The target was the N-acetylglucosamine-specific IIB component (Glc family) of an Actinomycetes PTS system: MSQAADILAALGGAQNVVEIEPCITRLRTEVRDPSLVDERALRAAGAHGVLTSGDVVQVVLGPTADVVASDIDDLL

The starting binder was a 122-residue nanobody (VHH): EVQLVESGGRLVRTGGSLRLSCAASGFTISSYNMGWFRQAPGKEREVVAAISKKGDLTWHADSVKGRFTISRDNAKNTVYLQMNSLKPEDTAVYYCAASSYWTLSPDKYDYWGQGTQVTVSS

The predicted pose of the binder on its target:
């Protein structure tokens, strides 16, 4: 499966996503239920880091963050 | 010159139905996530429903779930809001909007229509 599909699943699936935004090297997301976010799966999908603050989850991807954000958005 | 133009807002009775349309010009909606928002006097603009670029993901606010249905017809470059079982608390100006990335936040929508007034009487 694609990296985008793996990241989306790790975020709890499309229905859990409130917002997606590329931010330089990070995929910034807001989720409905943060308990559905699987940080270990995010790292397995290629995240160099995961930053969580409440409902906001930022996935550190490096220079491909824009492409991955666009790919995830296209899966919704 | 990008435009979103809402239509279909009018006075309806409680329990009635109404279909709002949002026609886009100057761009194709197939590349955008689309949303319907509403704002009642003295209240903040709130998201009512949203639909993804391909239409596979829809979201409806709990207050309208089961009563309102967002849909899109990319061939007609148009987004719709079917509103059934209308209540007085649905009275508001309804706005159509487009975003490049999925979001339910009004702040992140790039293009907005002028709004259409829906009034639901007792």
């Amino acid at each position: 499966m694609s990296q985008a599909a793996d990241i989306l699943a790790a975020l709890g699936g499309a229905q859990n996503v409130v917002e997606i935004e590329p931010c330089i090297t990070r995929l910034r997301t807001e989720v409905r239920d943060p308990s559905l976010v699987d940080e270990r799966a995010l790292r397995a999908a290629g995240a160099h880091g995961v930053l969580t603050s409440g409902d906001v989850v930022q996935v550190v991807l490096g220079p491909t963050a824009d492409v991955v954000a666009s790919d995830i958005d296209d899966l919704l | 010159e990008v435009q979103l133009v809402e239509s279909g807002g009018r006075l309806v009775r409680t329990g009635g139905s109404l279909r709002l349309s949002c026609a886009a010009s100057g761009f194709t909606i197939s590349s955008y996530n689309m949303g319907w928002f509403r704002q009642a006097p003295g209240k903040e603009r709130e998201v009512v429903a949203a639909i993804s670029k391909k239409g596979d993901l829809t979201w409806h606010a709990d207050s309208v779930k089961g009563r309102f249905t967002i849909s899109r017809d990319n061939a007609k470059n148009t987004v719709y809001l079917q509103m059934n079982s209308l209540k007085p608390e649905d009275t508001a100006v309804y706005y159509c909007a487009a975003s490049s990335y999925w979001t339910l936040s009004p702040d992140k929508y790039d293009y907005w229509g002028q709004g259409t007034q829906v009034t639901v009487s007792s």

The site on the target combined a strand (V18 to P22), helical residues (A14, Q15, A69, S70 and D73 to L75) and loop residues, including V17 and the last residue, L76. It mixed hydrophobic surface with the acidic side chains of E19, E21, D73 and D74, with R28 and R32 nearby. Numbering is sequential along each chain and follows no antibody scheme.

All structures and changes in binding described here were predicted by computer, not measured. Each mutant was made from, and compared with, the best design at that point, called the parent.

## Mutant 1: W102->K

W102->K, in CDR3, was predicted to be severely damaging. The tryptophan had lain against target V17, V18 and L76 and hydrogen-bonded to the V17 backbone, while its own backbone bonded to target I20 and D73. The lysine mutant could not be placed reliably on the target. A flexible, charged side chain was probably a poor substitute for a ring among these hydrophobic residues.

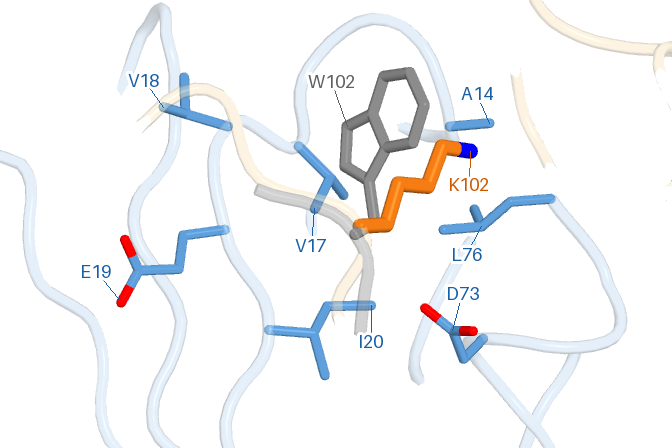
W102->K laid onto the parent's pose, with the old side chain in gray, the new one in orange and target residues, including V17, V18 and L76, in blue. Each close-up shows one of several predicted models, with close polar atoms joined by dashes; a bond that most other predictions lack is treated as absent in the text.

## Mutant 2: D56->L

The CDR2 substitution D56->L was predicted to be neutral and was not kept. The aspartate had only grazed target L76, whereas leucine rested against it and formed a backbone-to-backbone hydrogen bond with it. Binder K53 also gained packing against target D73. The contacts did not explain why these additions brought no predicted gain.

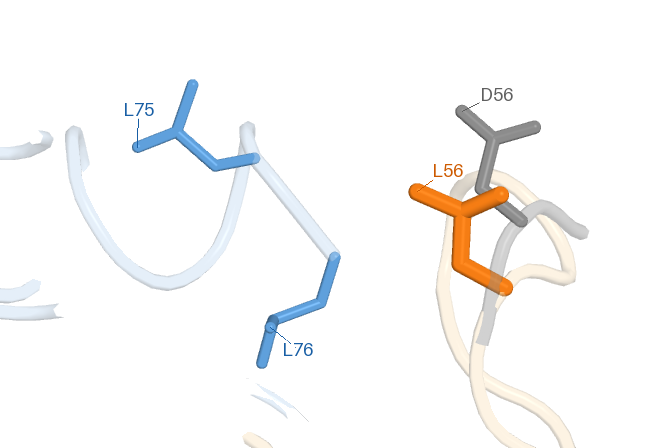
D56->L beside target L75 and L76.

## Mutant 3: W102->V

Predicted affinity fell with W102->V, and the parent stayed as it was. No dependable model of the complex emerged. Valine preserved hydrophobic character, but it is short and branched close to the backbone, so it probably could not span target V17, V18 and L76 as the tryptophan had.

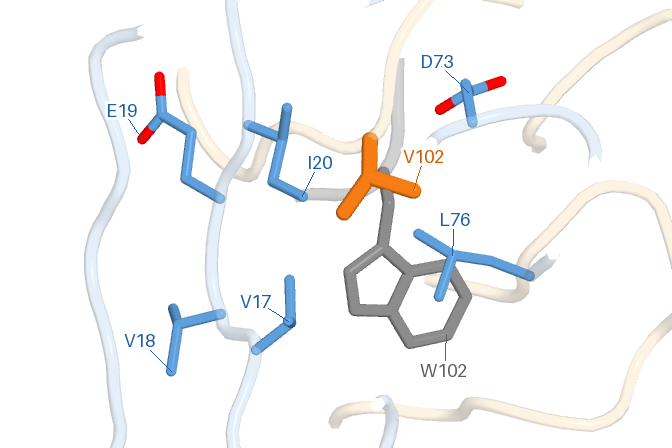
W102->V with target V17 to I20, D73 and L76.

## Mutant 4: S52->I

S52->I, in CDR2, was predicted to be strongly deleterious. The serine had sat against target L76 and hydrogen-bonded to its backbone. Isoleucine has no hydroxyl and needs more room, so either the lost bond or crowding at the end of the target chain could have been responsible. The mutant's position was too uncertain to tell these apart.

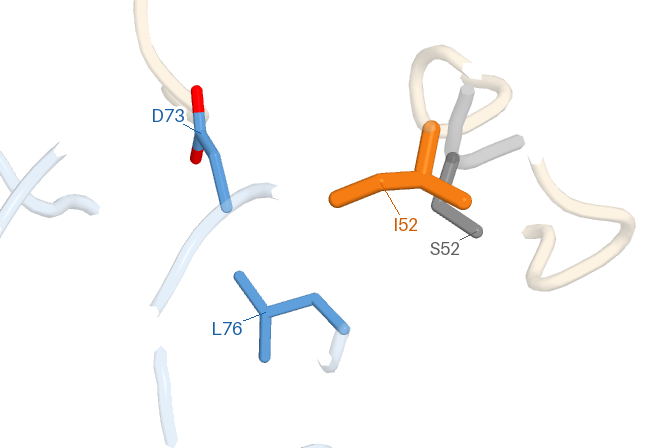
S52->I near target D73 and L76.

## Mutant 5: K108->Y

With K108->Y in CDR3, predicted affinity fell sharply. The lysine had lain along target E19 and formed salt bridges with E19 and E21, despite the like charge of target R28 nearby. The tyrosine mutant had no well-defined bound arrangement. Pairing with the acidic strand apparently mattered more than any relief from repulsion by R28, although the ring's bulk may also have hurt.

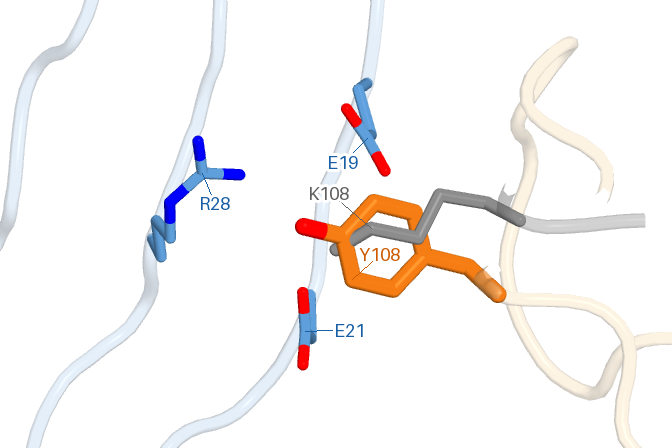
K108->Y with target E19, E21 and R28.

## Mutant 6: Y101->H

Y101->H, also in CDR3, was predicted to be highly damaging. The tyrosine had bridged two parts of the target, touching I20 and P22 on the strand and A69 and D73 on the helix. With histidine, the binder's placement became unreliable. The smaller, more polar ring was probably less able to cover this largely nonpolar surface.

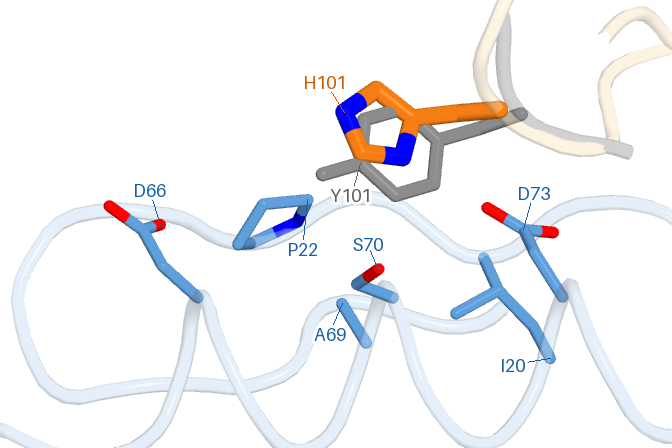
Y101->H among target I20, P22, A69 and D73.

## Mutant 7: Y101->A

Predicted affinity also fell steeply for Y101->A, which gave no trustworthy complex. Alanine cut the side chain back to a methyl group, presumably leaving the surface between target P22 and A69 uncovered. Since so small a residue is unlikely to clash, the result suggested that the ring's packing itself supported the interface.

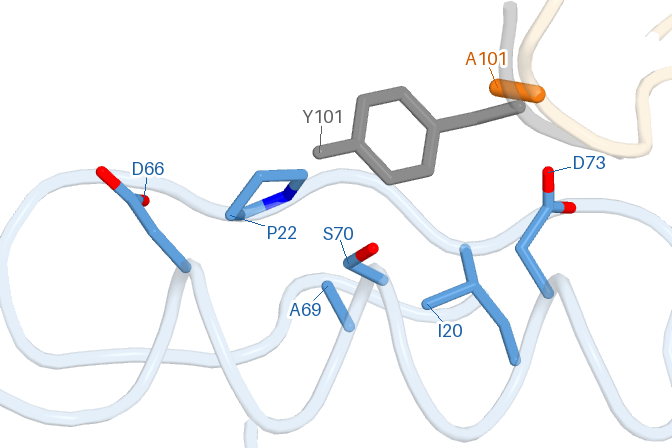
Y101->A with target I20, P22, A69 and D73.

## Mutant 8: S105->K

S105->K, in CDR3, was predicted to be tolerated, with no real change from the parent, and was not carried forward. The serine had hardly reached target E19. Lysine lay against it and formed salt bridges with target E19 and E30, but also approached the positive R28. Elsewhere, binder W59 gained contact with target R32, while binder Y101 lost its packing on target I20 and binder T103 its hydrogen bond to E19. The gains and losses may have cancelled.

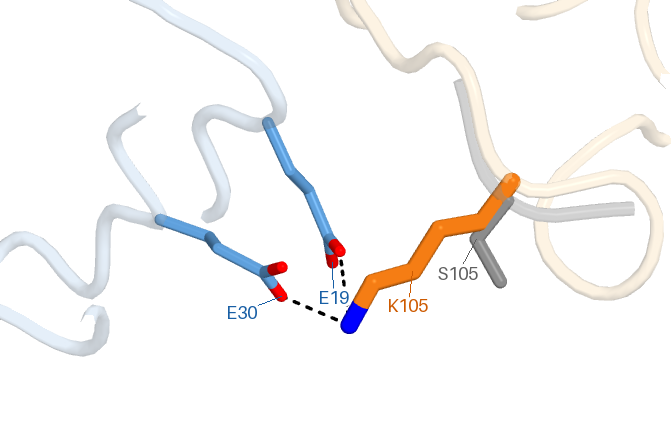
S105->K beside target E19 and E30.

## Mutant 9: N33->T

The CDR1 substitution N33->T was predicted to be very deleterious. The asparagine had hydrogen-bonded to target D73, a residue also contacted by binder K53, Y101 and W102. Threonine can donate a hydrogen bond too, but its shorter, branched side chain may not have reached the carboxylate. The modelled complex was too doubtful to confirm this.

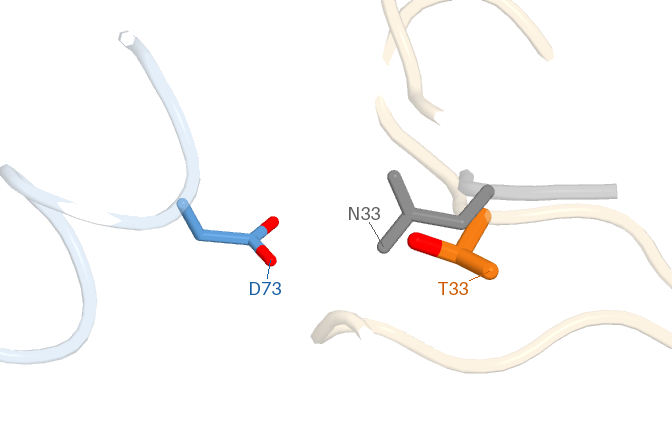
N33->T next to target D73.

## Mutant 10: Y101->N

Y101->N brought a large fall in predicted affinity and left the binding geometry unresolved. A small polar amide probably could not replace the broad face that tyrosine had presented to target I20, P22, A69 and D73. Together with the histidine and alanine mutants, this pointed to a need for a large, mostly nonpolar side chain at binder position 101.

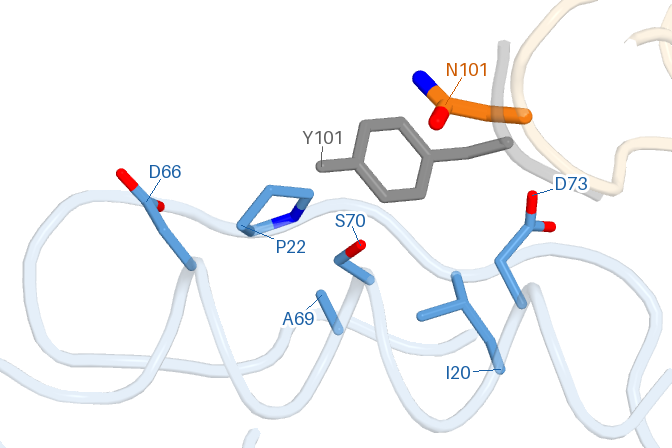
Y101->N near target I20, P22, A69 and D73.

## Mutant 11: L57->V

L57->V, in CDR2, was predicted to be damaging, so the starting design remained the parent. The leucine had touched target A14, Q15 and L76, and the mutant could not be positioned with any certainty. Valine is also hydrophobic but is a carbon shorter, which suggested that reach and shape mattered here as well as chemistry.

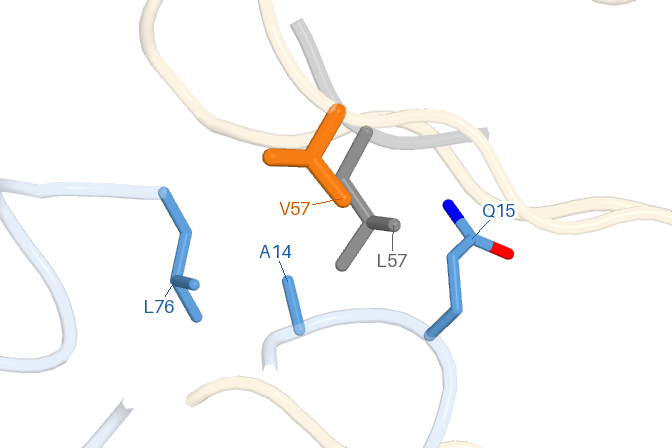
L57->V with target A14, Q15 and L76.

## Mutant 12: W102->F

Predicted affinity rose with W102->F, and this mutant became the parent. Phenylalanine kept the packing against target V18 and L76 and the backbone hydrogen bonds to target I20 and D73, while giving up both the hydrogen bond and the packing with V17. New contacts appeared in CDR2: binder L57 now lay against target V17, and backbone hydrogen bonds linked binder D56 to target Q15 and binder T58 to target R32. The smaller ring may have filled the hydrophobic patch adequately while letting CDR2 settle closer. The indole's hydrogen bond appeared dispensable.

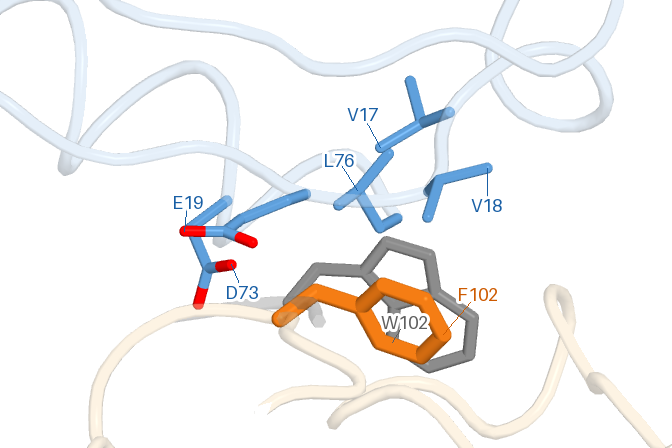
W102->F among target V17, V18, E19, D73 and L76.

## Mutant 13: L57->R

On the new parent, L57->R was predicted to be strongly deleterious. The leucine had been nestled against target Q15, V17 and L76, and no credible complex was obtained with arginine. A long, charged side chain probably suited that partly hydrophobic spot poorly, and the nearby target R32 may have repelled it.

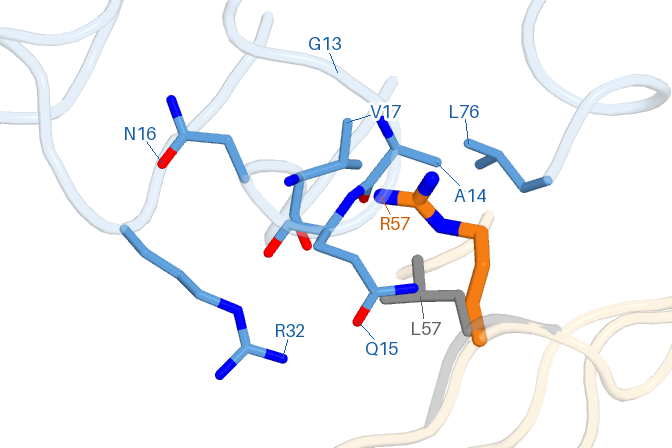
L57->R laid onto the parent's pose, with target Q15, V17, R32 and L76.

## Mutant 14: T103->L

Predicted affinity dropped a long way with T103->L in CDR3. The threonine had both touched target E19 and hydrogen-bonded to it. The mutant's own contacts could not be established, but leucine would have set a larger, nonpolar group beside the carboxylate with no hydroxyl to bond to it, a likely reason for the loss.

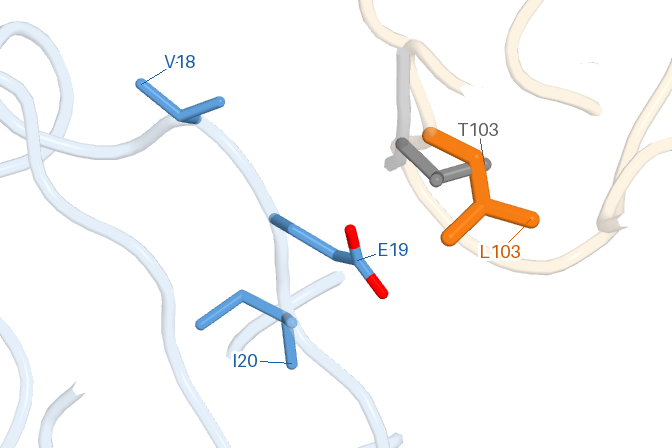
T103->L superimposed on the parent's pose, beside target V18, E19 and I20.

## Mutant 15: N33->D

N33->D was predicted to be severely damaging and yielded no reliable binding mode. Aspartate has nearly the shape of asparagine, but it replaced the amide that had bonded to target D73 with a negative charge, which D73 would be expected to repel. Read with N33->T, this suggested that binder position 33 needed a hydrogen-bond donor of suitable length.

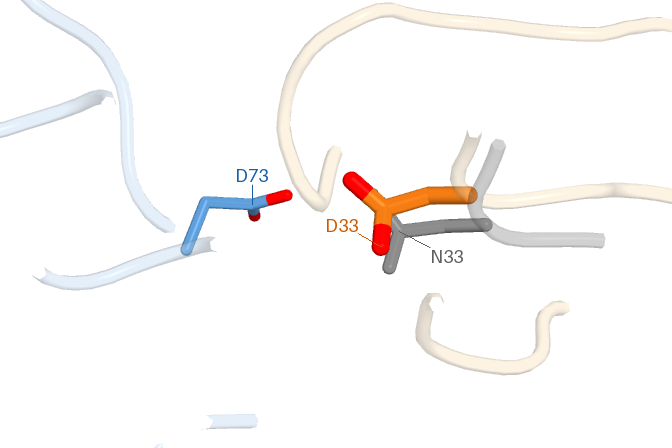
N33->D next to target D73.

## Mutant 16: F102->Q

With F102->Q, predicted affinity fell heavily, and the binder's location on the target became uncertain. Glutamine could in principle have kept the backbone bonds to target I20 and D73, but its polar side chain was a poor match for V18 and L76. Lysine, valine and glutamine had now all done worse than an aromatic residue here, so a ring may have been needed to hold this part of CDR3 in place.

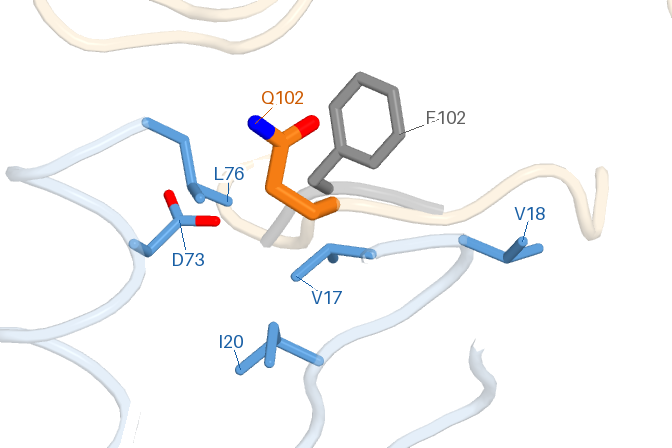
F102->Q overlaid on the parent's pose, with target V17, V18, I20, D73 and L76.

## Mutant 17: Y101->F

Y101->F was predicted to be beneficial and was carried forward, making Y101->F/W102->F the parent. Phenylalanine retained the contacts with target I20, P22, A69 and D73 and added packing against S70. The tyrosine hydroxyl had made no hydrogen bond to the target. Removing it may have spared the cost of partly burying an unpaired polar group, or let the ring sit closer to the helix. Unlike histidine, alanine and asparagine, phenylalanine preserved the six-membered ring.

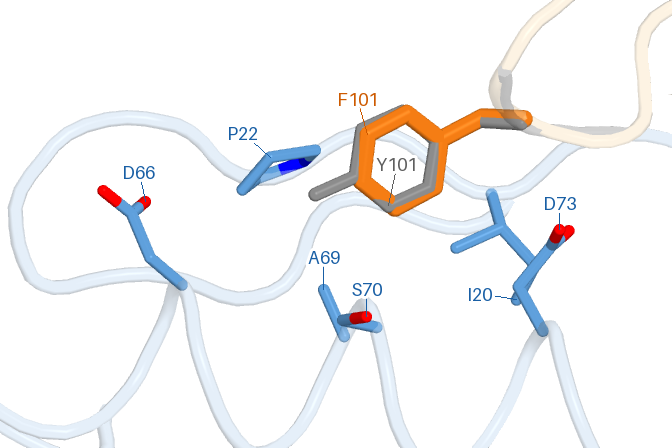
Y101->F among target I20, P22, A69, S70 and D73.

## Mutant 18: T103->L

Repeated on the parent with both phenylalanines, T103->L was again predicted to be highly deleterious. The substitution removed the same hydrogen bond to target E19, and once more the complex could not be modelled convincingly. The change at binder position 101 apparently did nothing to ease the preference for a small polar residue at 103.

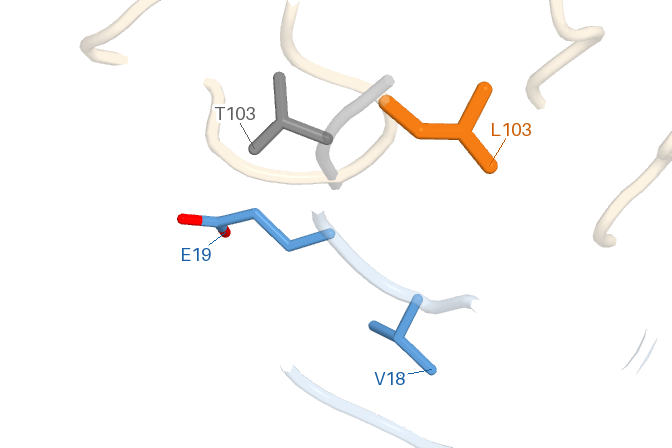
T103->L laid onto the parent's pose, near target V18 and E19.

## Mutant 19: D56->L

D56->L, made this time on the Y101->F/W102->F parent, caused a large fall in predicted affinity and was not kept. In this parent the aspartate made backbone hydrogen bonds with target Q15 and L76. Leucine preserved those and added packing against target A14 and L76, but binder L57 lost its packing on target Q15, and binder K108 its packing on target E19. These changes did not readily account for the size of the fall. The same substitution had been neutral when residue 56 scarcely met the target, so the more closely engaged CDR2 may have had less freedom to accommodate it.

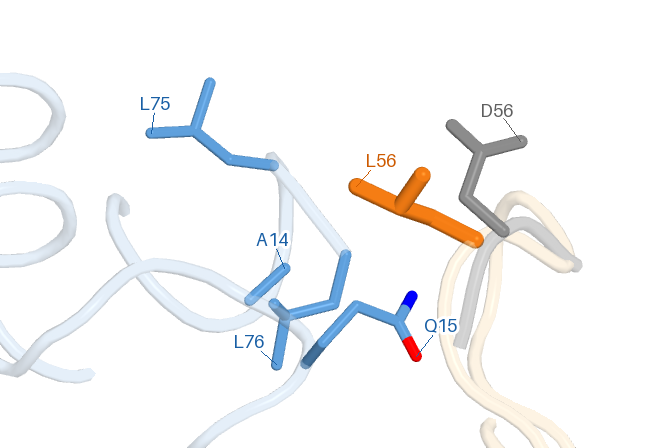
D56->L with target A14, Q15, L75 and L76.

## The final design

The best design overall was Y101->F/W102->F: EVQLVESGGRLVRTGGSLRLSCAASGFTISSYNMGWFRQAPGKEREVVAAISKKGDLTWHADSVKGRFTISRDNAKNTVYLQMNSLKPEDTAVYYCAASSFFTLSPDKYDYWGQGTQVTVSS

Its predicted binding was far better than that of the starting nanobody, although confidence in the modelled interface was only moderate.

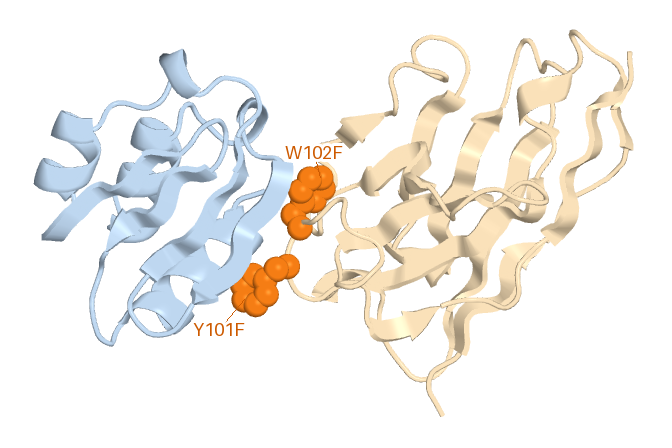
The whole final complex, with the target in pale blue, the binder in pale orange and the Y101->F/W102->F side chains as orange spheres.

## What the target wanted from a binder

The predictions favored adjacent aromatic rings in CDR3, with phenylalanine the best residue tried at both positions. Binder F101 bridged target I20 and P22 to the helix at A69, S70 and D73. Binder F102 covered target V18 and L76 while its backbone bonded to I20 and D73.

Around these rings, the predictions favored polar partners for the target's acids: the amide of binder N33 for D73, the hydroxyl of T103 for E19, and the positive charge of K108 for E19 and E21. In CDR2 they favored the small, hydrogen-bonding S52 and the hydrophobic reach of L57, both against target L76. Binder K53 formed salt bridges with target D73 and D74, and binder L104 touched V18, but neither was varied.

The changes to avoid, by these predictions, were shrinking or removing the six-membered ring at binder positions 101 and 102, shortening or acidifying 33, putting bulky nonpolar groups at 52 or 103, shortening or charging 57, and trading the lysine at 108 for a neutral ring. Extra contacts alone were no guide: lysine at 105 gave no predicted gain, and leucine at 56 went from tolerated to strongly damaging once both phenylalanines were present.